# Reading the interface between a minibinder and TnpV

The target is the TnpV protein from Actinomycetes, or possibly one domain of it. Its binding site is a largely helical surface that mixes nonpolar, polar and charged side chains.

Target sequence: MNPYGTRMREHYAKHRATELAAIADPESFFEELGLQIEAEIDTLADQIAGPSDPSEGYLERVGRLTEARTTAESEVLRQHMRPGLTTPPNT

The binder is an 89-residue minibinder that faces this site with strands and loops.

Starting sequence: QTRREGARPPGYGPIEVELWQPLEHEGRRIRLFRLEAYSADPAEAENPALVAVASIDVETKRFNLRGDRLSPEQREIFEEAVREVAAEL

The two are predicted to dock like this:
Amino acid sequence: MNPYGTRMREHYAKHRATELAAIADPESFFEELGLQIEAEIDTLADQIAGPSDPSEGYLERVGRLTEARTTAESEVLRQHMRPGLTTPPNT
Amino acid sequence: QTRREGARPPGYGPIEVELWQPLEHEGRRIRLFRLEAYSADPAEAENPALVAVASIDVETKRFNLRGDRLSPEQREIFEEAVREVAAEL
């Protein structure tokens, strides 16, 4: 299970315990949710980072990519942690 | 991954300057520092907002700071905190 699946399971345990108890196979559910979140983060981070800037130095590029990834992680996880916003993964 | 408490700019909650393990990029050792703002909103308590990022070349101590939302005063405070941490590398 990836770190996002682990983090969502901890969130469910703390804040959505009734829903957690209703899940028949929690390991599979959070493994799939973690993969969905990872894909959403990858997509959003790429959108935030934008195309390469040829005038950009190596420090600026590392900063841009880090900013994009961290921002995407926060946004995607926040959306999944809001009540009523979590959608089960497609099977 | 190492966390340090940095200077607190006006208008922000506690600042965590996170010292990541060195990244090697094109043969260069780089450290990243993040400035995160804490929210009083319970729905966002688990996901603080990223305010700024600094990238430091470990060998030259040159750095780049990203923080378009910072005022010039806030940016100077963050740079000072970054320089203080870099001096300990």
């Amino acid at each position: 299970m990836n770190p996002y699946g682990t983090r969502m399971r901890e969130h469910y345990a703390k804040h959505r315990a009734t829903e957690l108890a209703a899940i028949a196979d929690p390991e599979s559910f959070f493994e799939e949710l973690g993969l969905q979140i990872e894909a959403e983060i990858d997509t959003l981070a790429d959108q935030i980072a934008g195309p390469s800037d040829p005038s950009e130095g190596y420090l600026e590029r590392v900063g841009r990519l880090t900013e994009a990834r961290t921002t995407a992680e926060s946004e995607v996880l926040r959306q999944h942690m809001r009540p009523g916003l979590t959608t089960p993964p497609n099977t | 991954q190492t966390r340090r408490e940095g200077a607190r700019p006006p208008g922000y909650g506690p600042i965590e300057v996170e010292l990541w393990q060195p990244l090697e990029h094109e043969g260069r050792r780089i450290r990243l520092f993040r400035l995160e703002a804490y929210s009083a909103d319970p729905a966002e308590a688990e996901n603080p907002a990223l305010v700024a990022v600094a990238s430091i070349d470990v060998e030259t101590k040159r750095f780049n700071l990203r923080g378009d939302r910072l005022s010039p005063e806030q940016r100077e405070i963050f740079e000072e905190a970054v320089r203080e941490v870099a001096a300990e590398l």

All structures and binding outcomes here are computational estimates, and none has been measured. Each trial mutates the binder and is compared with the baseline, the best design so far.

## Trial 1

What does D57G do to the starting design?

Prediction: It ranks far worse. On strand 4, D57 hydrogen-bonds to target Y58 and rests against target Y58 and L59. The variant cannot be placed reliably. Glycine may both remove that anchor and loosen the strand.

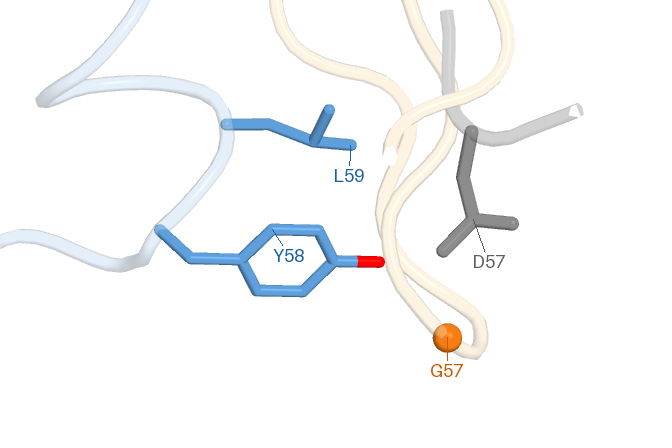
D57G overlaid on the earlier pose near target Y58 and L59, with the old side chain gray, the new residue orange and target residues blue. Only one of the repeated predictions is pictured each time, with dashes for its possible hydrogen bonds; a bond that most other predictions lack is treated as absent in the text.

## Trial 2

How does L32N+V53Y fare?

Prediction: The pair is computed to be strongly unfavorable. In the baseline, L32 on strand 3 meets target T66, and V53 on strand 4 meets target E67. No trustworthy pose emerges, so lost nonpolar contact and crowding by tyrosine are only possible explanations.

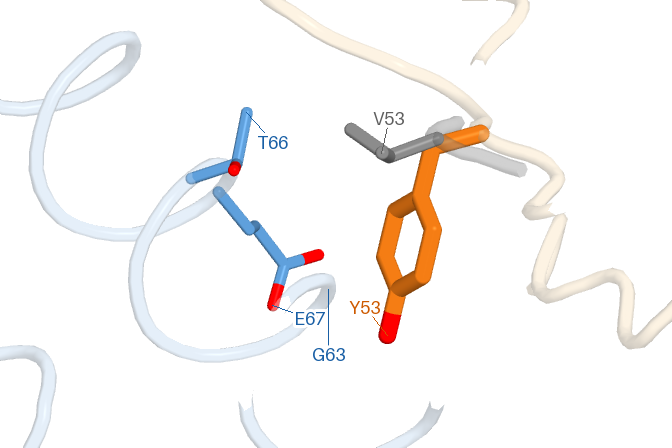
V53Y overlaid on the earlier pose, beside target G63, T66 and E67.

## Trial 3

What follows from I30Y+R66W?

Prediction: It ranks better and becomes the baseline. On strand 5, W66 gives up arginine's salt bridge to target E67, still covers target G63, R64 and E67, and extends to L59 and E60. A flat ring plausibly suits the opening over glycine, which lacks a side chain. On strand 3, Y30 keeps target L59 but leaves Y58 and V62. The pose also shifts, and neither mutation can take sole credit.

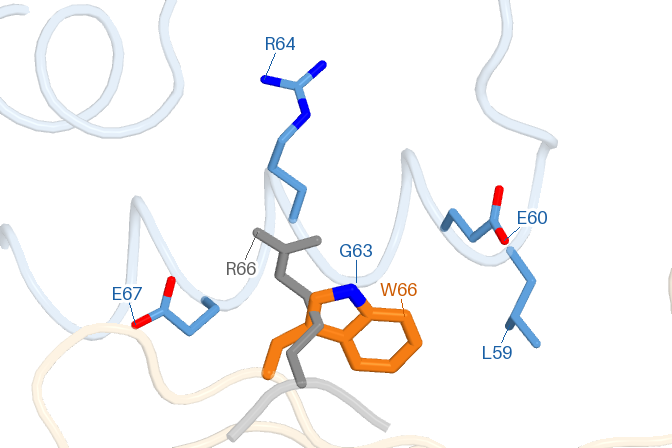
R66W with target L59, E60, G63, R64 and E67.

## Trial 4

Where does W20L+S55I rank?

Prediction: It scores above the baseline and is carried forward. On strand 4, I55 keeps serine's contact with target L59 and adds V62, plausibly a better match for this nonpolar patch. On strand 2, L20 largely withdraws from target T66, while binder L32 gains target V62 and T66. Either mutation could be responsible.

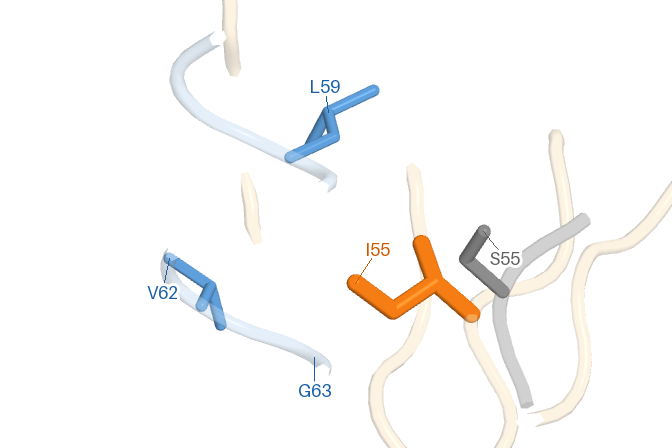
S55I with target L59, V62 and G63.

## Trial 5

What is the effect of H25F+E46Y?

Prediction: The pair is predicted to be neutral, so the baseline stays. On strand 2, F25 touches target Y58 and L59 just as histidine does. Loop residue 46 moves its backbone hydrogen bond from target R78 to R7 and gains target M81, with no evident net benefit.

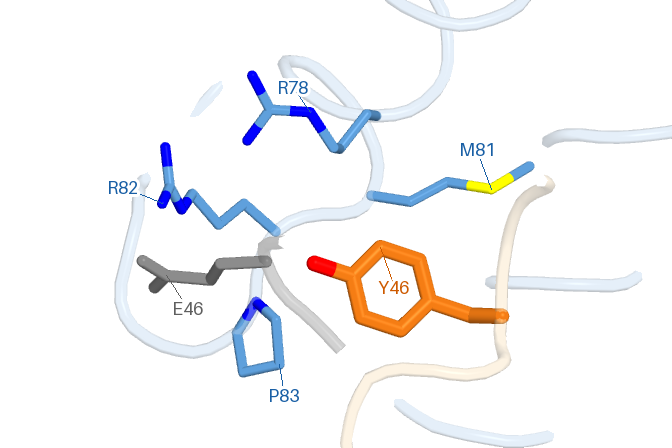
E46Y near target R78, M81, R82 and P83, with the old binder overlaid on the new pose.

## Trial 6

How does V51Y+W66R compare?

Prediction: It ranks worse. R66 restores the salt bridge to target E67 but loses target L59 and E60, and binder D68 now lies near the like-charged target E67. On strand 4, Y51 keeps target T70 and adds T71. Ring coverage may matter more than charge pairing, although tyrosine's bulk could also contribute.

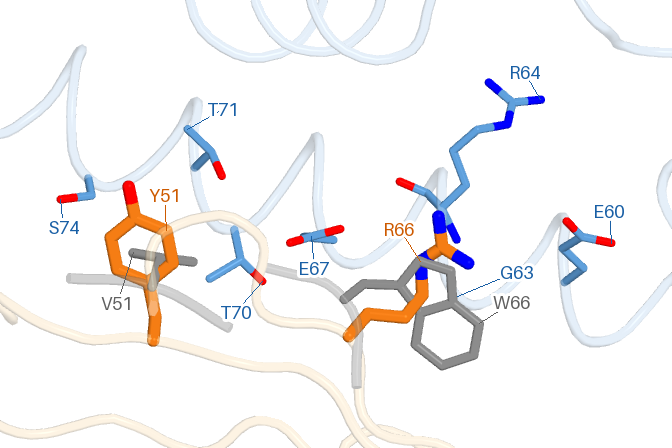
V51Y+W66R with target G63, R64, E67, T70 and T71.

## Trial 7

What happens with E46D+W66F?

Prediction: It ranks about level and is not kept. F66 loses target L59 and R64 but still covers E60, G63 and E67, suggesting that a smaller ring can suffice. D46 adds a salt bridge to target R82, which could mask a cost.

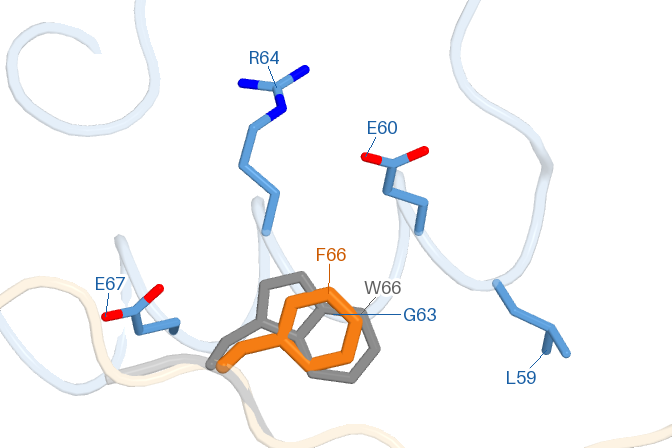
W66F with target L59, E60, G63, R64 and E67.

## Trial 8

What does A45W+W66L do?

Prediction: It is predicted to be deleterious. Loop residue A45 only grazes target R78, whereas W45 reaches target H11, M81, R82 and P83. However, L66 retains only target G63 and E67, and binder I55 loses target V62. The added loop contacts may not make up for the missing ring.

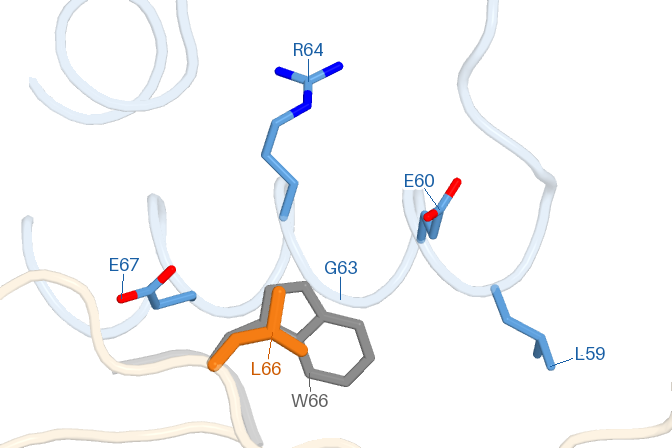
W66L with target L59, E60, G63, R64 and E67.

## Trial 9

How does N47V fare?

Prediction: This mutation is computed to be favorable and joins the baseline. Loop residue N47 scarcely reaches target R78, while valine nestles among target S74, L77, R78 and M81. Its nonpolar side chain probably suits the leucine and methionine there. Neighboring binder E46 also gains hydrogen bonds to target R7 and H11.

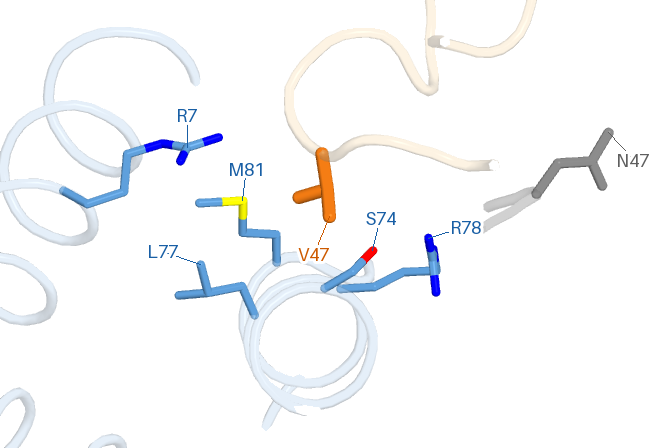
N47V near target S74, L77, R78 and M81, with the old binder overlaid on the new pose.

## Trial 10

Where does W66S+R69S rank?

Prediction: It scores below the baseline. Of tryptophan's broad footprint, S66 keeps only target E67. In the loop, S69 loses arginine's contact with target T71 and its salt bridge to target E75. Either loss could explain the drop.

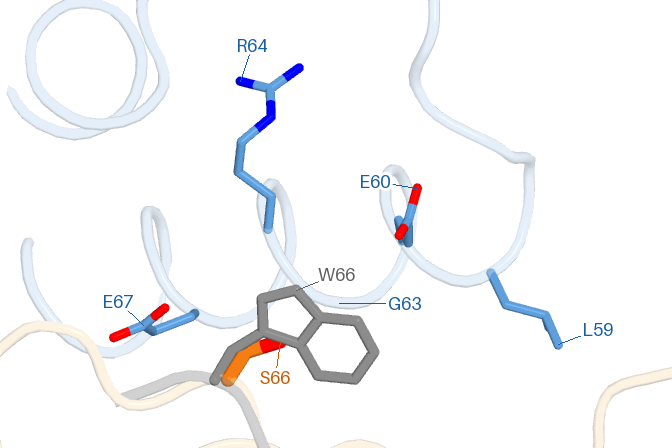
W66S with target L59, E60, G63, R64 and E67.

## Trial 11

What does W66Y do on its own?

Prediction: The swap is predicted to be neutral, and W66 stays. Like phenylalanine, tyrosine covers target E60, G63 and E67. Tryptophan's further reach to target L59 and R64 therefore appears dispensable.

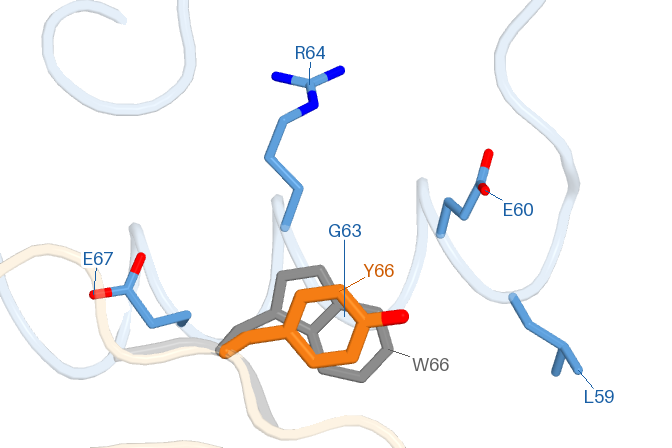
W66Y with target L59, E60, G63, R64 and E67.

## Trial 12

What follows from V51K+V53N?

Prediction: The variant ranks far worse. K51 trades target T71 for S74, while N53 leaves target E67 and hydrogen-bonds to target T70. Binder H25, L32 and V47 also lose nonpolar contacts. Burying polar groups on strand 4 may cost more than new hydrogen bonds repay.

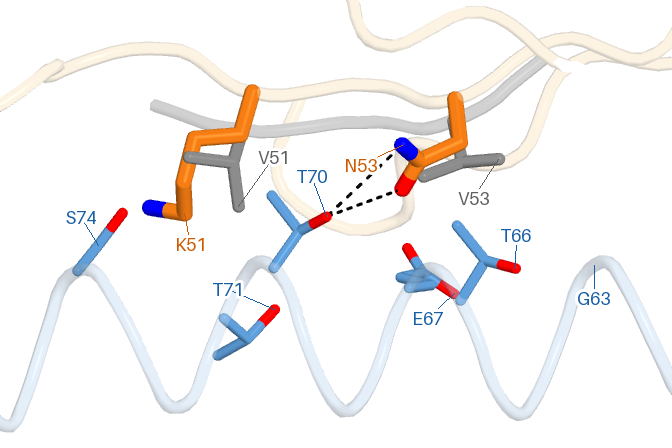
V51K+V53N with target T66, E67, T70, T71 and S74.

## Trial 13

How does P48R+R69K compare?

Prediction: It is computed to be unfavorable. Loop residue 48 loses its backbone hydrogen bonds to target S74 and R78 and brings a positive charge near target R82. K69, though still positive, loses the salt bridge to target E75 and only brushes T71. Repulsion and shorter reach may both matter.

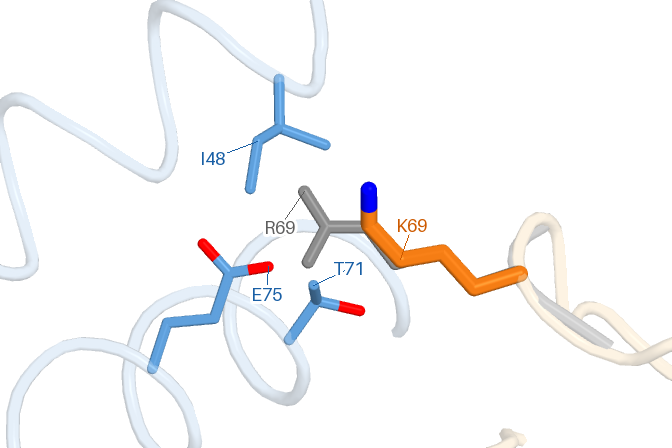
R69K with target I48, T71 and E75.

## Trial 14

What is the effect of L23M?

Prediction: It scores about the same, leaving the baseline unchanged. On strand 2, leucine skims target Y58, L59 and V62, while methionine settles against target Y58 and V62. The contacts do not explain why this closer fit brings no gain.

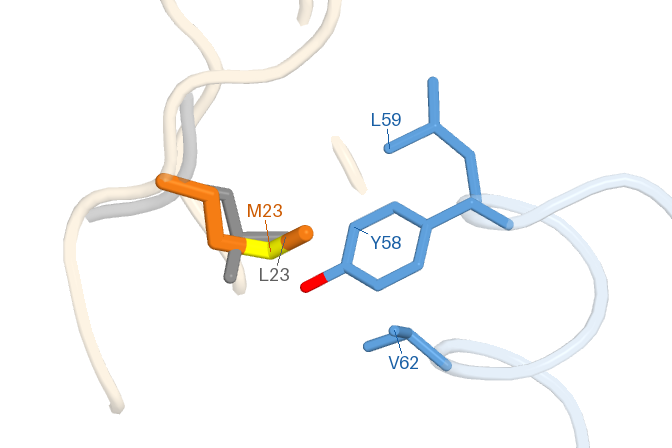
L23M with target Y58, L59 and V62.

## Trial 15

What happens with P48Y+I55N?

Prediction: The combination is predicted to be deleterious. Y48 leans on target R78 but lacks proline's backbone hydrogen bonds. Polar N55 loses target V62 and nearly lets go of L59. A looser loop, a poorer nonpolar match or both may be responsible.

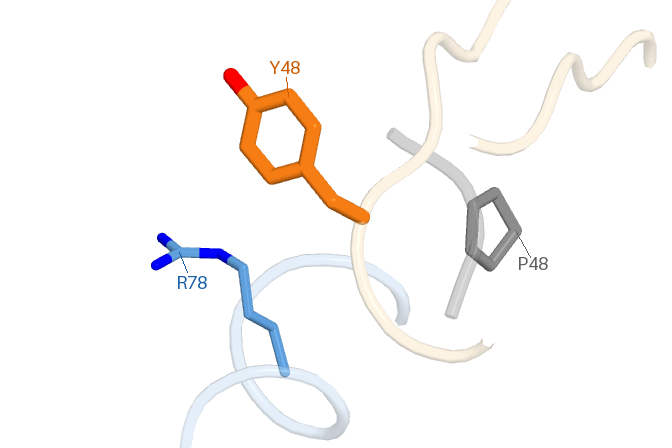
P48Y near target R78, with the old binder overlaid on the new pose.

## Trial 16

How does H25Q fare?

Prediction: It ranks level with the baseline and is not adopted. Q25 keeps target Y58 but loses L59. Binder L23 picks up that contact, perhaps compensating.

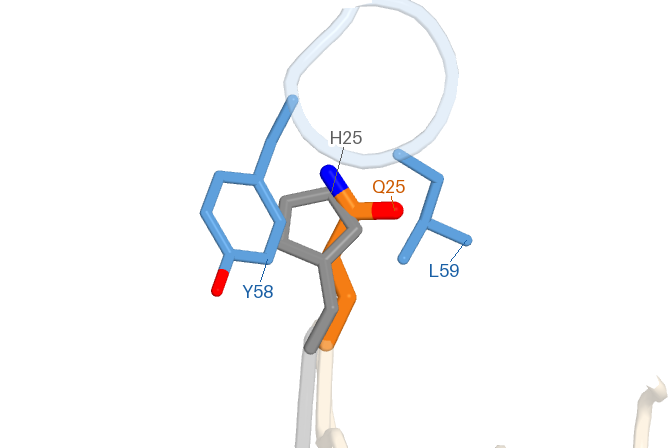
H25Q with target Y58 and L59.

## Trial 17

Where does V53L rank?

Prediction: It scores below the baseline. Leucine keeps target T66 and E67 and adds G63, but binder L32 loses target V62. As both side chains are nonpolar, valine's compact shape or its preference for strands probably matters.

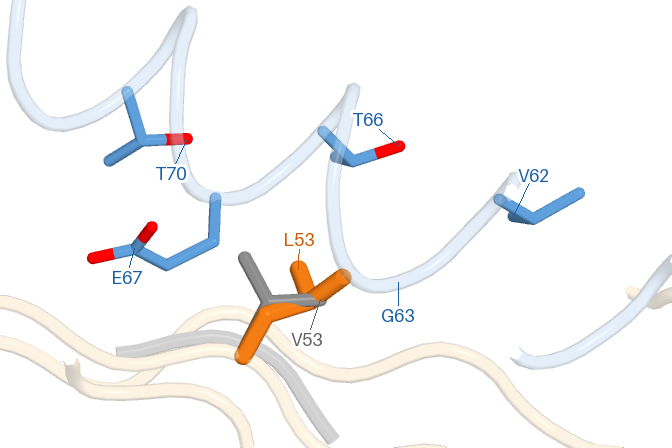
V53L with target V62, G63, T66, E67 and T70.

## Trial 18

What does E46M+D68H do?

Prediction: It is computed to be neutral and is not kept. M46 loses glutamate's hydrogen bonds to target H11 and H15. Loop residue H68 keeps the backbone hydrogen bond to target E67, adds a side-chain one and touches target T71. Gains and losses may cancel.

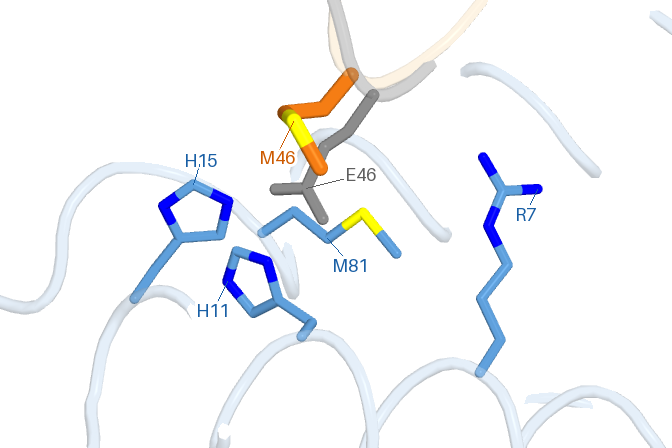
E46M with target R7, H11, H15 and M81.

## The resulting design

The best design overall carries W20L+I30Y+N47V+S55I+R66W. It ranks far better than the start, and its interface is predicted with confidence.

Final sequence: QTRREGARPPGYGPIEVELLQPLEHEGRRYRLFRLEAYSADPAEAEVPALVAVAIIDVETKRFNLWGDRLSPEQREIFEEAVREVAAEL

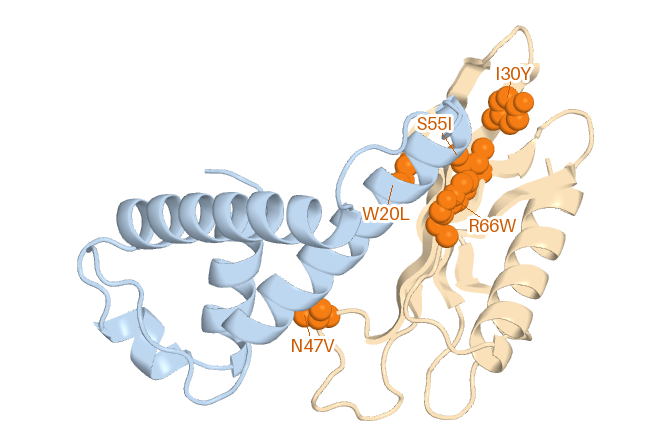
The final complex, with the target pale blue, the binder pale orange and side chains that differ from the start as orange spheres.

## What this target wants from a binder

The predictions favor an aromatic ring at binder position 66, over target E60, G63 and E67, and valine at 47, against target L77 and M81. Along binder strand 4, they favor nonpolar residues branched near the backbone: V51 by target T70 and T71, V53 by target T66 and E67, and I55 by target L59 and V62. They also favor keeping binder P48 for its backbone hydrogen bonds and R69 for its salt bridge to target E75. The evidence for positions 48, 51, 55 and 69 comes only from paired mutations.

Binder positions 23, 25, 46 and 68 appear tolerant of the substitutions tried. The predictions disfavor glycine at 57, tested only in the starting design, and larger or polar residues at 51 and 53. Variants that lose the ring at 66 or put a positive charge at 48 also rank worse, though each carries another mutation.